# Design review: a minibinder for a FAS1-like dehydratase domain-containing protein

Target, a FAS1-like dehydratase domain-containing protein: MRRPGDCGAQAPRPRHLRSPELRAIASVAGRGDPPGDLTIDSEQAAAFARALGADPGLGVPPTYAAVYALGATARQLFEDQEAAVDFANLLHAEQEFEWERQARPGEAVTARGRVTSDSERRGTRFIRFETEVTAAEGAPLCRSRTLFVVRGSGG

Starting minibinder: MIKIILKFGELVAKVYSLNPELIKEVKSFLKKLLENPEDYEIVVEPFEDGDEKYAVFSVYPKQ

Computed backbone of the complex, before any changes:
Amino acid sequence: MRRPGDCGAQAPRPRHLRSPELRAIASVAGRGDPPGDLTIDSEQAAAFARALGADPGLGVPPTYAAVYALGATARQLFEDQEAAVDFANLLHAEQEFEWERQARPGEAVTARGRVTSDSERRGTRFIRFETEVTAAEGAPLCRSRTLFVVRGSGG
Amino acid sequence: MIKIILKFGELVAKVYSLNPELIKEVKSFLKKLLENPEDYEIVVEPFEDGDEKYAVFSVYPKQ
Repeated sequence: MRRPGDCGAQAPRPRHLRSPELRAIASVAGRGDPPGDLTIDSEQAAAFARALGADPGLGVPPTYAAVYALGATARQLFEDQEAAVDFANLLHAEQEFEWERQARPGEAVTARGRVTSDSERRGTRFIRFETEVTAAEGAPLCRSRTLFVVRGSGG
Repeated sequence: MIKIILKFGELVAKVYSLNPELIKEVKSFLKKLLENPEDYEIVVEPFEDGDEKYAVFSVYPKQ
């Protein structure tokens, strides 16, 4: 019982957004766009809203930042072979989003991501990743902070 | 300004809003991030702490 901050009688399984789900999110964001710049696709945002039971007429769902902020910028990390991230053992451990406002369908934004820490402890790798999203004129729109945990692989 | 914090290792999320439509959206979003969402129940509790209003989402295994 190392970490009993759990939900029940059994040790809670670490939260995981499996690598395929995260890669699917990343593969949608920024397709064909230059690095950093992207357009929030109106049809995809509306489909995302409907899949969540949200009304697409209320704008881009805040949780769509998983696509236009995290997904759009984390792709570089997943495609960087020198980073040697073992995606089969990657867990999405923590996610933080903060918005100045709701994005608009069709809006052009700039997303800039970076790894802010990359450490290893007892065979587990901890990667902190941050994204800042700005609207036209450079106005702040959204920030994303992510903790990835890579289990069991030598880094 | 809206802020969402998800801590998957602790099976908890915090959303700094009591807007029912956002709460519904986040609940659905969490279910899509779970490997086996049918095996879990998500309990939502509202809180107020001074001027801060937030909802805490706790994820429990179903029996």

All structures here were modelled, and their effects on binding were predicted rather than measured.

## K3R and L33Q

The mutant carrying K3R and L33Q was predicted to bind better than the starting design. On the binder's first strand, K3 had lain against target E96 and E98, forming a salt bridge with E96. Arginine touched both but bridged to E98, and the pose shifted. Its broad, charged tip plausibly suited this acidic patch. Helix position 33 made no lasting contact as either residue, but the gain could not be assigned to one change. This mutant became the parent.

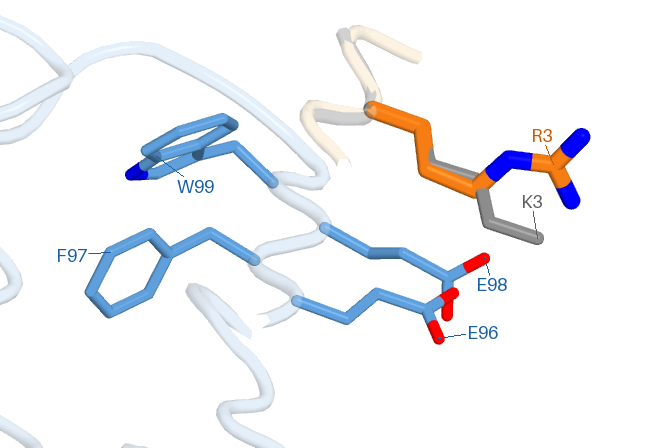
K3R beside target E96, F97, E98 and W99, with the old side chain gray, the new one orange and the target's residues blue. In every panel, a dashed line is a polar contact in that particular model; the text goes by what most predictions agree on, which may be fewer bonds.

## R3K, I5K, F8K and V12G

After R3K, I5K, F8K and V12G, predicted affinity fell far below the parent's, and the mutant could not be placed reliably on the target. In the parent, I5 had rested on target E96, while loop residue F8 lay against target H92 and A93 and shared a backbone hydrogen bond with A93. Lysine lacked that flat aromatic surface. Glycine at position 12, away from the interface, may also have destabilized the second strand.

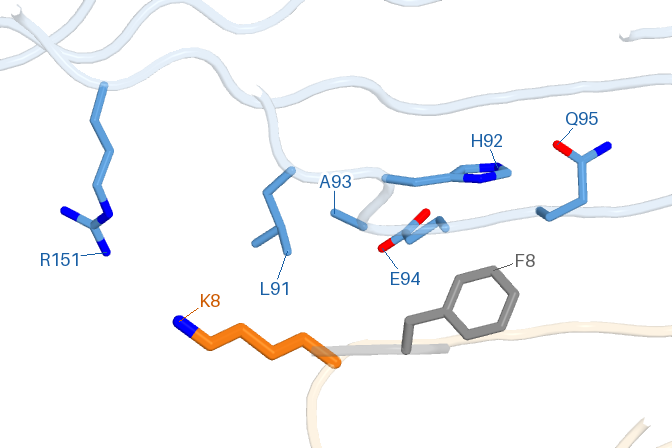
F8K among target L91, H92, A93, E94, Q95 and R151.

## R3Q, I5D, K7N and K24E

With R3Q, I5D, K7N and K24E, the expected result was a large loss of binding, with no dependable pose. Binder R3 and K7 had formed salt bridges with target E98 and E94, and helix residue K24 had hydrogen-bonded to the backbone of target G53. Removing those positive charges while placing aspartate beside target E96 probably turned attraction into repulsion along the strand.

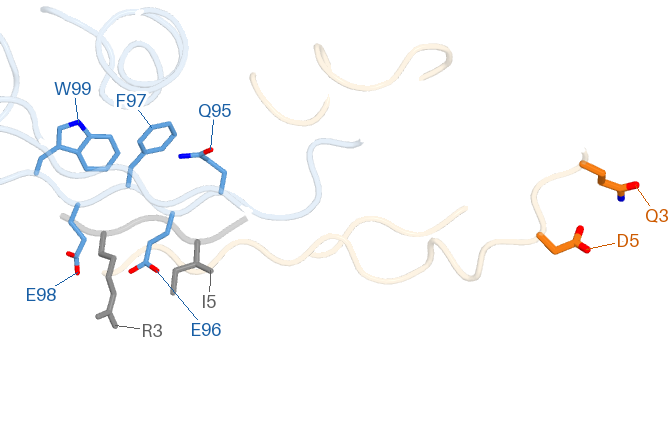
R3Q and I5D laid onto the parent's pose, near target Q95, E96, F97, E98 and W99.

## I2K, S17D, L22F and S28G

For I2K, S17D, L22F and S28G, the prediction was enhanced binding. Binder K2 kept isoleucine's backbone hydrogen bond and packing with target W99. On the helix, L22 had touched target P62, and the larger F22 reached W99 as well, plausibly a good match of ring against ring. G28 gave up serine's hydrogen bond to the backbone of target L52 and only grazed that residue. Loop position 17 stayed clear of the target.

The pose shifted, bringing binder M1, I4 and E25 against target E100, F97 and A54, respectively, while binder K32 left target L52. All four changes were carried forward, their separate contributions unresolved.

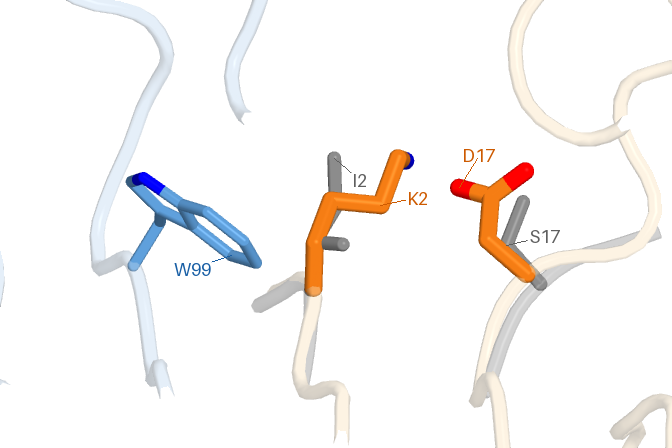
I2K and S17D with target W99, the old binder laid onto the new pose.

## R3Y, F8V, G9I and L11E

After R3Y, F8V, G9I and L11E, the binder showed a steep predicted drop in affinity, and its placement became uncertain. Tyrosine could not replace the salt bridge that R3 now made with target E96, and valine offered less surface than F8 had spread over target H92, A93 and Q95. Binder G9 and L11 had only brushed the target, though losing glycine may have strained the loop.

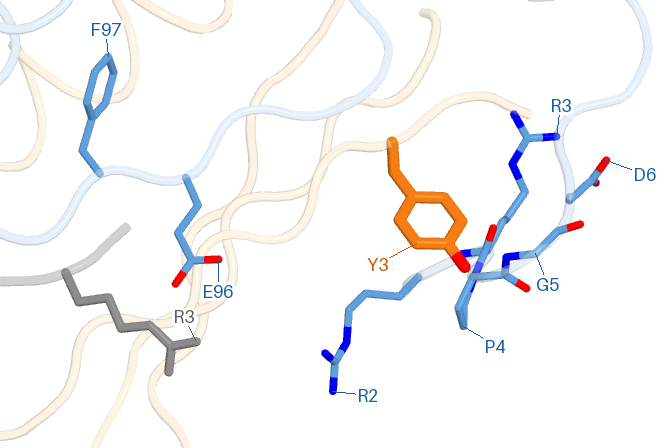
R3Y laid onto the parent's pose, with target R2, R3, P4, G5, D6, E96 and F97.

## R3L, L6I, E21M and F22L

Taking on R3L, L6I, E21M and F22L was expected to cost much of the parent's binding. Binder L3 lost the salt bridge to target E96. I6 kept its backbone hydrogen bond with target Q95 but lost leucine's packing there, and L22 touched target P62 without reaching W99. On the helix, M21 met target L58 as glutamate had. The salt bridge from binder K7 to target E94 also disappeared, suggesting that the strand stayed paired but lost side-chain support.

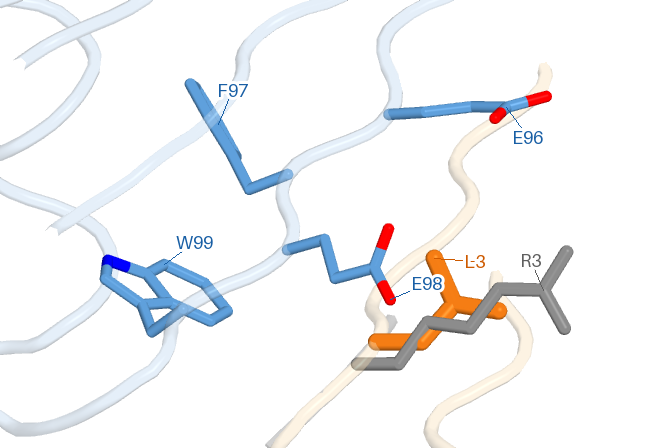
R3L beside target E96, F97, E98 and W99.

## L6F, E25Q, F29Q and S58K

The prediction for L6F, E25Q, F29Q and S58K was sharply reduced binding. The mutant adopted a different pose, with binder F6 no longer paired to target Q95. In the parent's helix, E25 had hydrogen-bonded to the side chain and backbone of target T63, while F29 lay against target F48, L52, T63 and A66. Now Q29 took over the T63 bonds and left F48 and A66, while Q25 moved to target L58 and P62. Glutamine was probably a poor substitute on that largely nonpolar patch. Binder position 58 remained outside the interface.

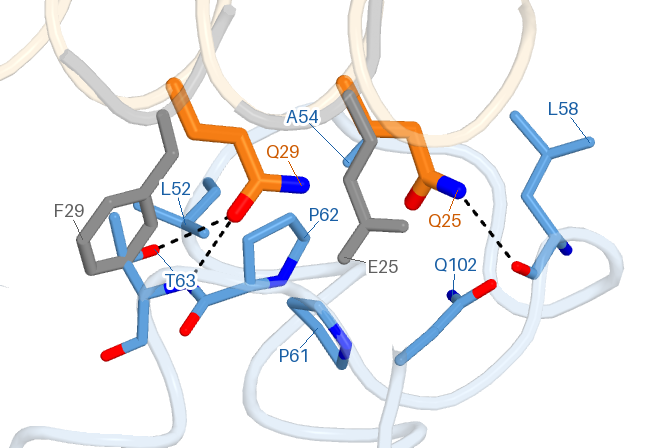
F29Q and E25Q near target L52, A54, L58, P61, P62, T63 and Q102, the old binder laid onto the new pose.

## N19D and V59T

After N19D and V59T, computed affinity rose above the parent's. Neither binder position, 19 in a loop or 59 in the fourth strand, held a contact with the target before or after, and binder K24 lost its hydrogen bond to target G53. The contacts did not explain the gain. This mutant became the parent.

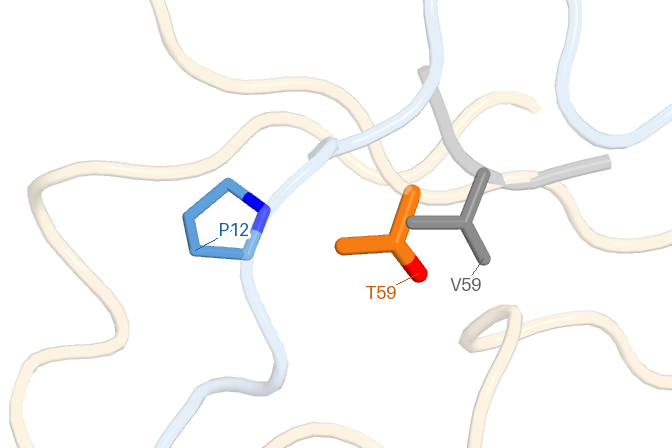
V59T shown with target P12.

## F8G, G28A, K32Y and Q33L

With F8G, G28A, K32Y and Q33L, the expected outcome was much weaker binding. Binder F8 had covered target H92 through Q95, whereas glycine only skimmed target L17 and A93 and lost the backbone hydrogen bond. The pose shifted. On the helix, A28 and Y32 settled against target L52, position 32 leaving target E21, and L33 touched target I25. These hydrophobic contacts apparently did not make up for what was lost.

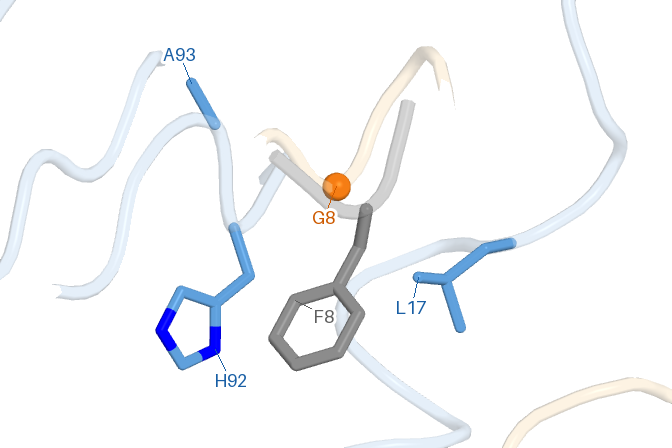
F8G near target L17, H92 and A93, the old binder laid onto the new pose.

## L6F and E25D

L6F with E25D was predicted to reduce binding heavily. Binder F6 kept its hold on target Q95 and added F97, but binder I4 lost F97 and K2 lost target P62. The shorter D25 preserved the hydrogen bonds to target T63 while trading A54 for P62. The bulkier ring may have crowded I4, or aspartate may have drawn the helix out of position. Keeping the hydrogen bonds was not enough.

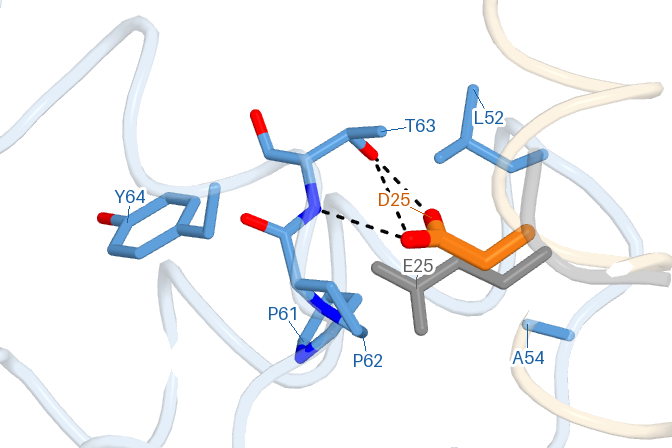
E25D among target L52, A54, P61, P62, T63 and Y64.

## F22W, F29I, E35K and Y60L

After F22W, F29I, E35K and Y60L, modelled affinity was far lower than the parent's. Binder W22 retained target P62 and W99, but I29 reached only target L52 and T63, losing F48 and A66. Isoleucine probably underfilled that patch. Loop position 35 lost a faint contact with target R15, and strand position 60 made none either way. As the pose shifted, binder M1, K2 and I4 also lost packing.

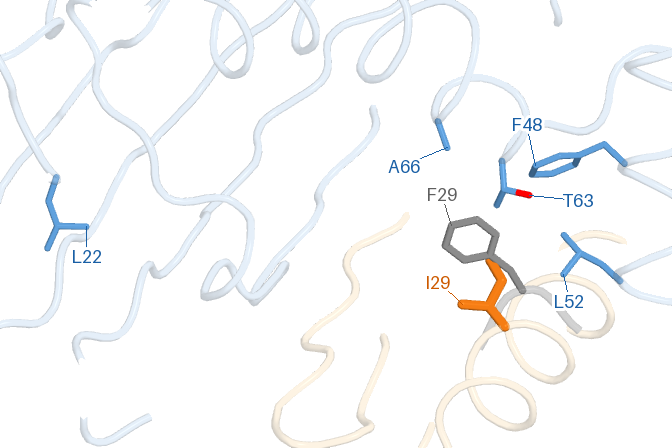
F29I among target L22, F48, L52, T63 and A66.

## L11V and K32Y

The combination of L11V and K32Y was expected to bring a large loss of binding. On the second strand, L11 had rested on target H16, a contact the shorter valine did not keep. Binder Y32 exchanged lysine's contact with target E21 for L52. The pose shifted and binder F8 slipped off target E94 and Q95, so either change may have unseated the loop.

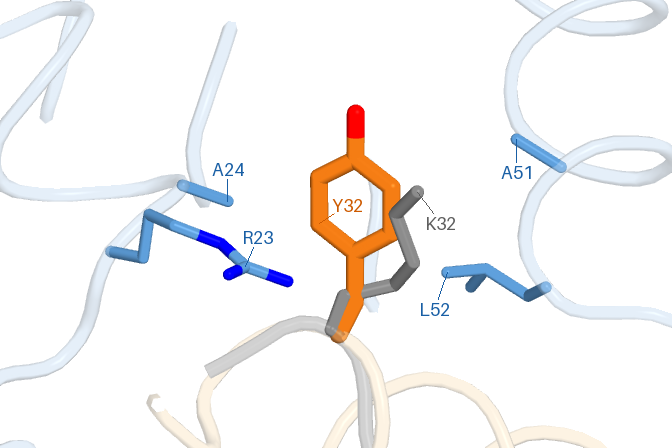
K32Y near target R23, A24, A51 and L52, the old binder laid onto the new pose.

## K2I and K32L

For K2I and K32L, the prediction was greatly weakened binding. Binder I2 kept its backbone bond and packing with target W99 but lost lysine's reach to P62, while L32 moved from target E21 to L52. Binder M1, I4 and F22 lost target E100, F97 and W99, respectively. Those contacts had all appeared in the mutant that introduced K2, hinting that lysine helped seat this end of the strand.

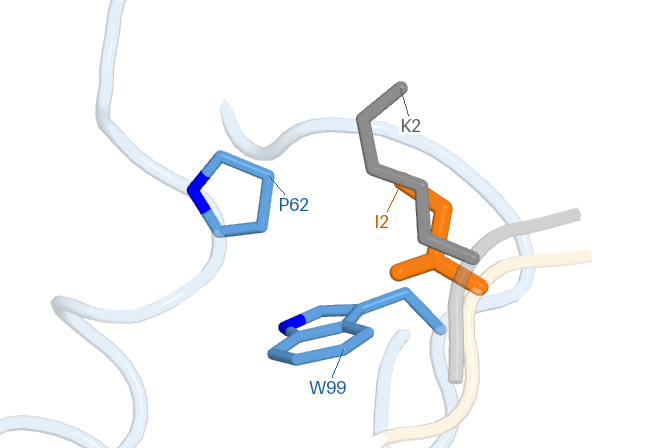
K2I beside target P62 and W99.

## E21D and K32L

After E21D and K32L, predicted affinity was about level with the parent's. Binder D21 touched target L58 as glutamate had, and L32 traded target E21 for A51 and L52. Binder K24 regained its bond to target G53, while E25 exchanged target A54 for L52. Leucine at 32 was thus tolerable here, which pointed to K2I as the likelier problem in the previous mutant, although D21 could have been compensating. The parent was retained.

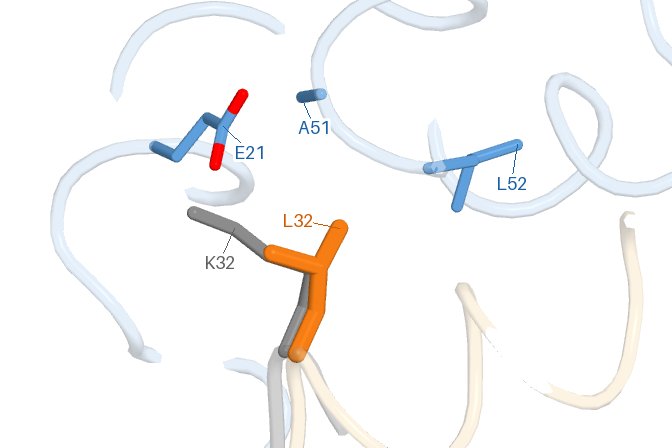
K32L near target E21, A51 and L52.

## L11F, E25H, Y40F and F47W

With L11F, E25H, Y40F and F47W, the expected result was a severe loss of binding, and no trustworthy pose emerged. Histidine may have been unable to reproduce the hydrogen bonds from binder E25 to target T63. Larger rings also replaced L11, which had touched target H16, and third-strand F47, which had touched target M1. Binder Y40 had made no lasting contact.

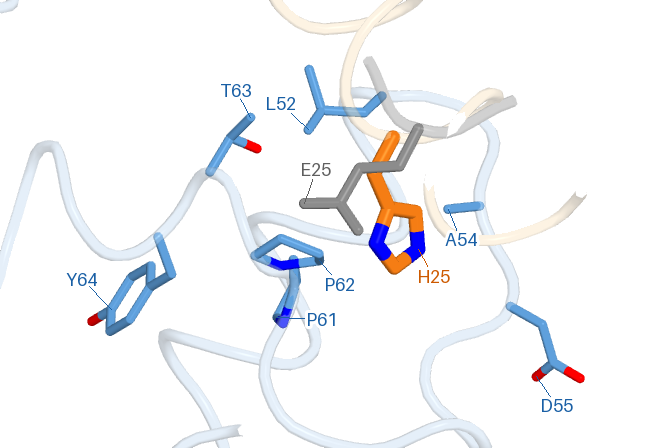
E25H among target L52, A54, D55, P61, P62, T63 and Y64.

## M1E, L6F, Y40L and F47M

M1E, L6F, Y40L and F47M were predicted to reduce binding drastically, leaving the pose unresolved. Binder M1 had lain against target E100, where glutamate would likely be repelled. F6 again put a ring where leucine had fitted against target Q95. Removing both aromatics from the third strand may also have disturbed the binder's fold or the contact between F47 and target M1.

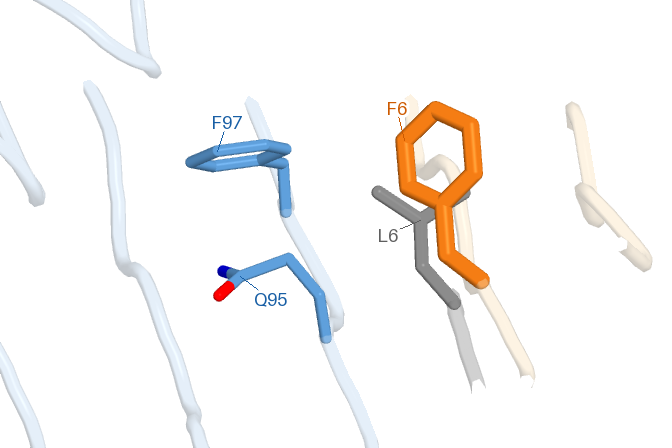
L6F beside target Q95 and F97.

## The resulting design

The best design was the parent established by N19D and V59T, which also carried I2K, K3R, S17D, L22F, S28G and L33Q. It was predicted to bind far better than the starting design, with a confidently modelled interface.

Final sequence: MKRIILKFGELVAKVYDLDPEFIKEVKGFLKKQLENPEDYEIVVEPFEDGDEKYAVFSTYPKQ

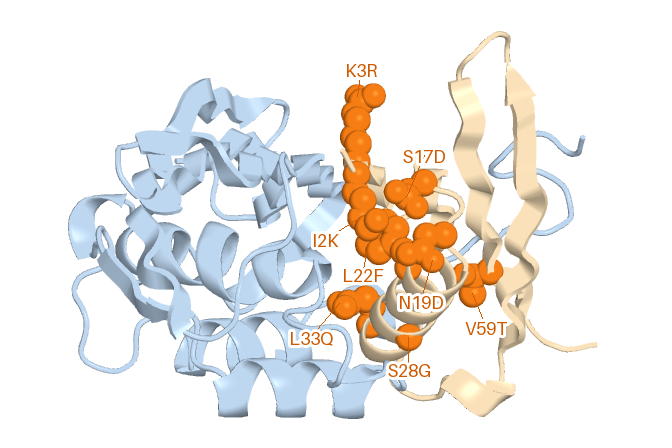
The final complex, with the target pale blue, the binder pale orange and side chains that differ from the start as orange spheres.

## What this target wants from a binder

The predictions favored a binder strand paired along the target's edge, with backbone hydrogen bonds from positions 2, 4, 6 and 8 to target W99, F97, Q95 and A93. Its preferred side chains were lysine at 2 reaching target P62, isoleucine at 4, leucine at 6 and phenylalanine at 8. Positive charges at 3 and 7 complemented target E94, E96 and E98, and leucine at 11 added contact with target H16.

On the binder's helix, the predictions favored phenylalanine at 22 against target P62 and W99, glutamate at 25 bonded to target T63, and phenylalanine at 29 covering target F48, L52 and A66. Positions 21 and 32 allowed some variation, though extra packing on target L52 never came with a predicted gain.

The predictions argued against acidic residues facing the target's glutamates, losing the positive charge at 3, phenylalanine at 6, and replacing F8, E25 or F29. Every mutant combined several changes, so these preferences remained inferences about individual positions.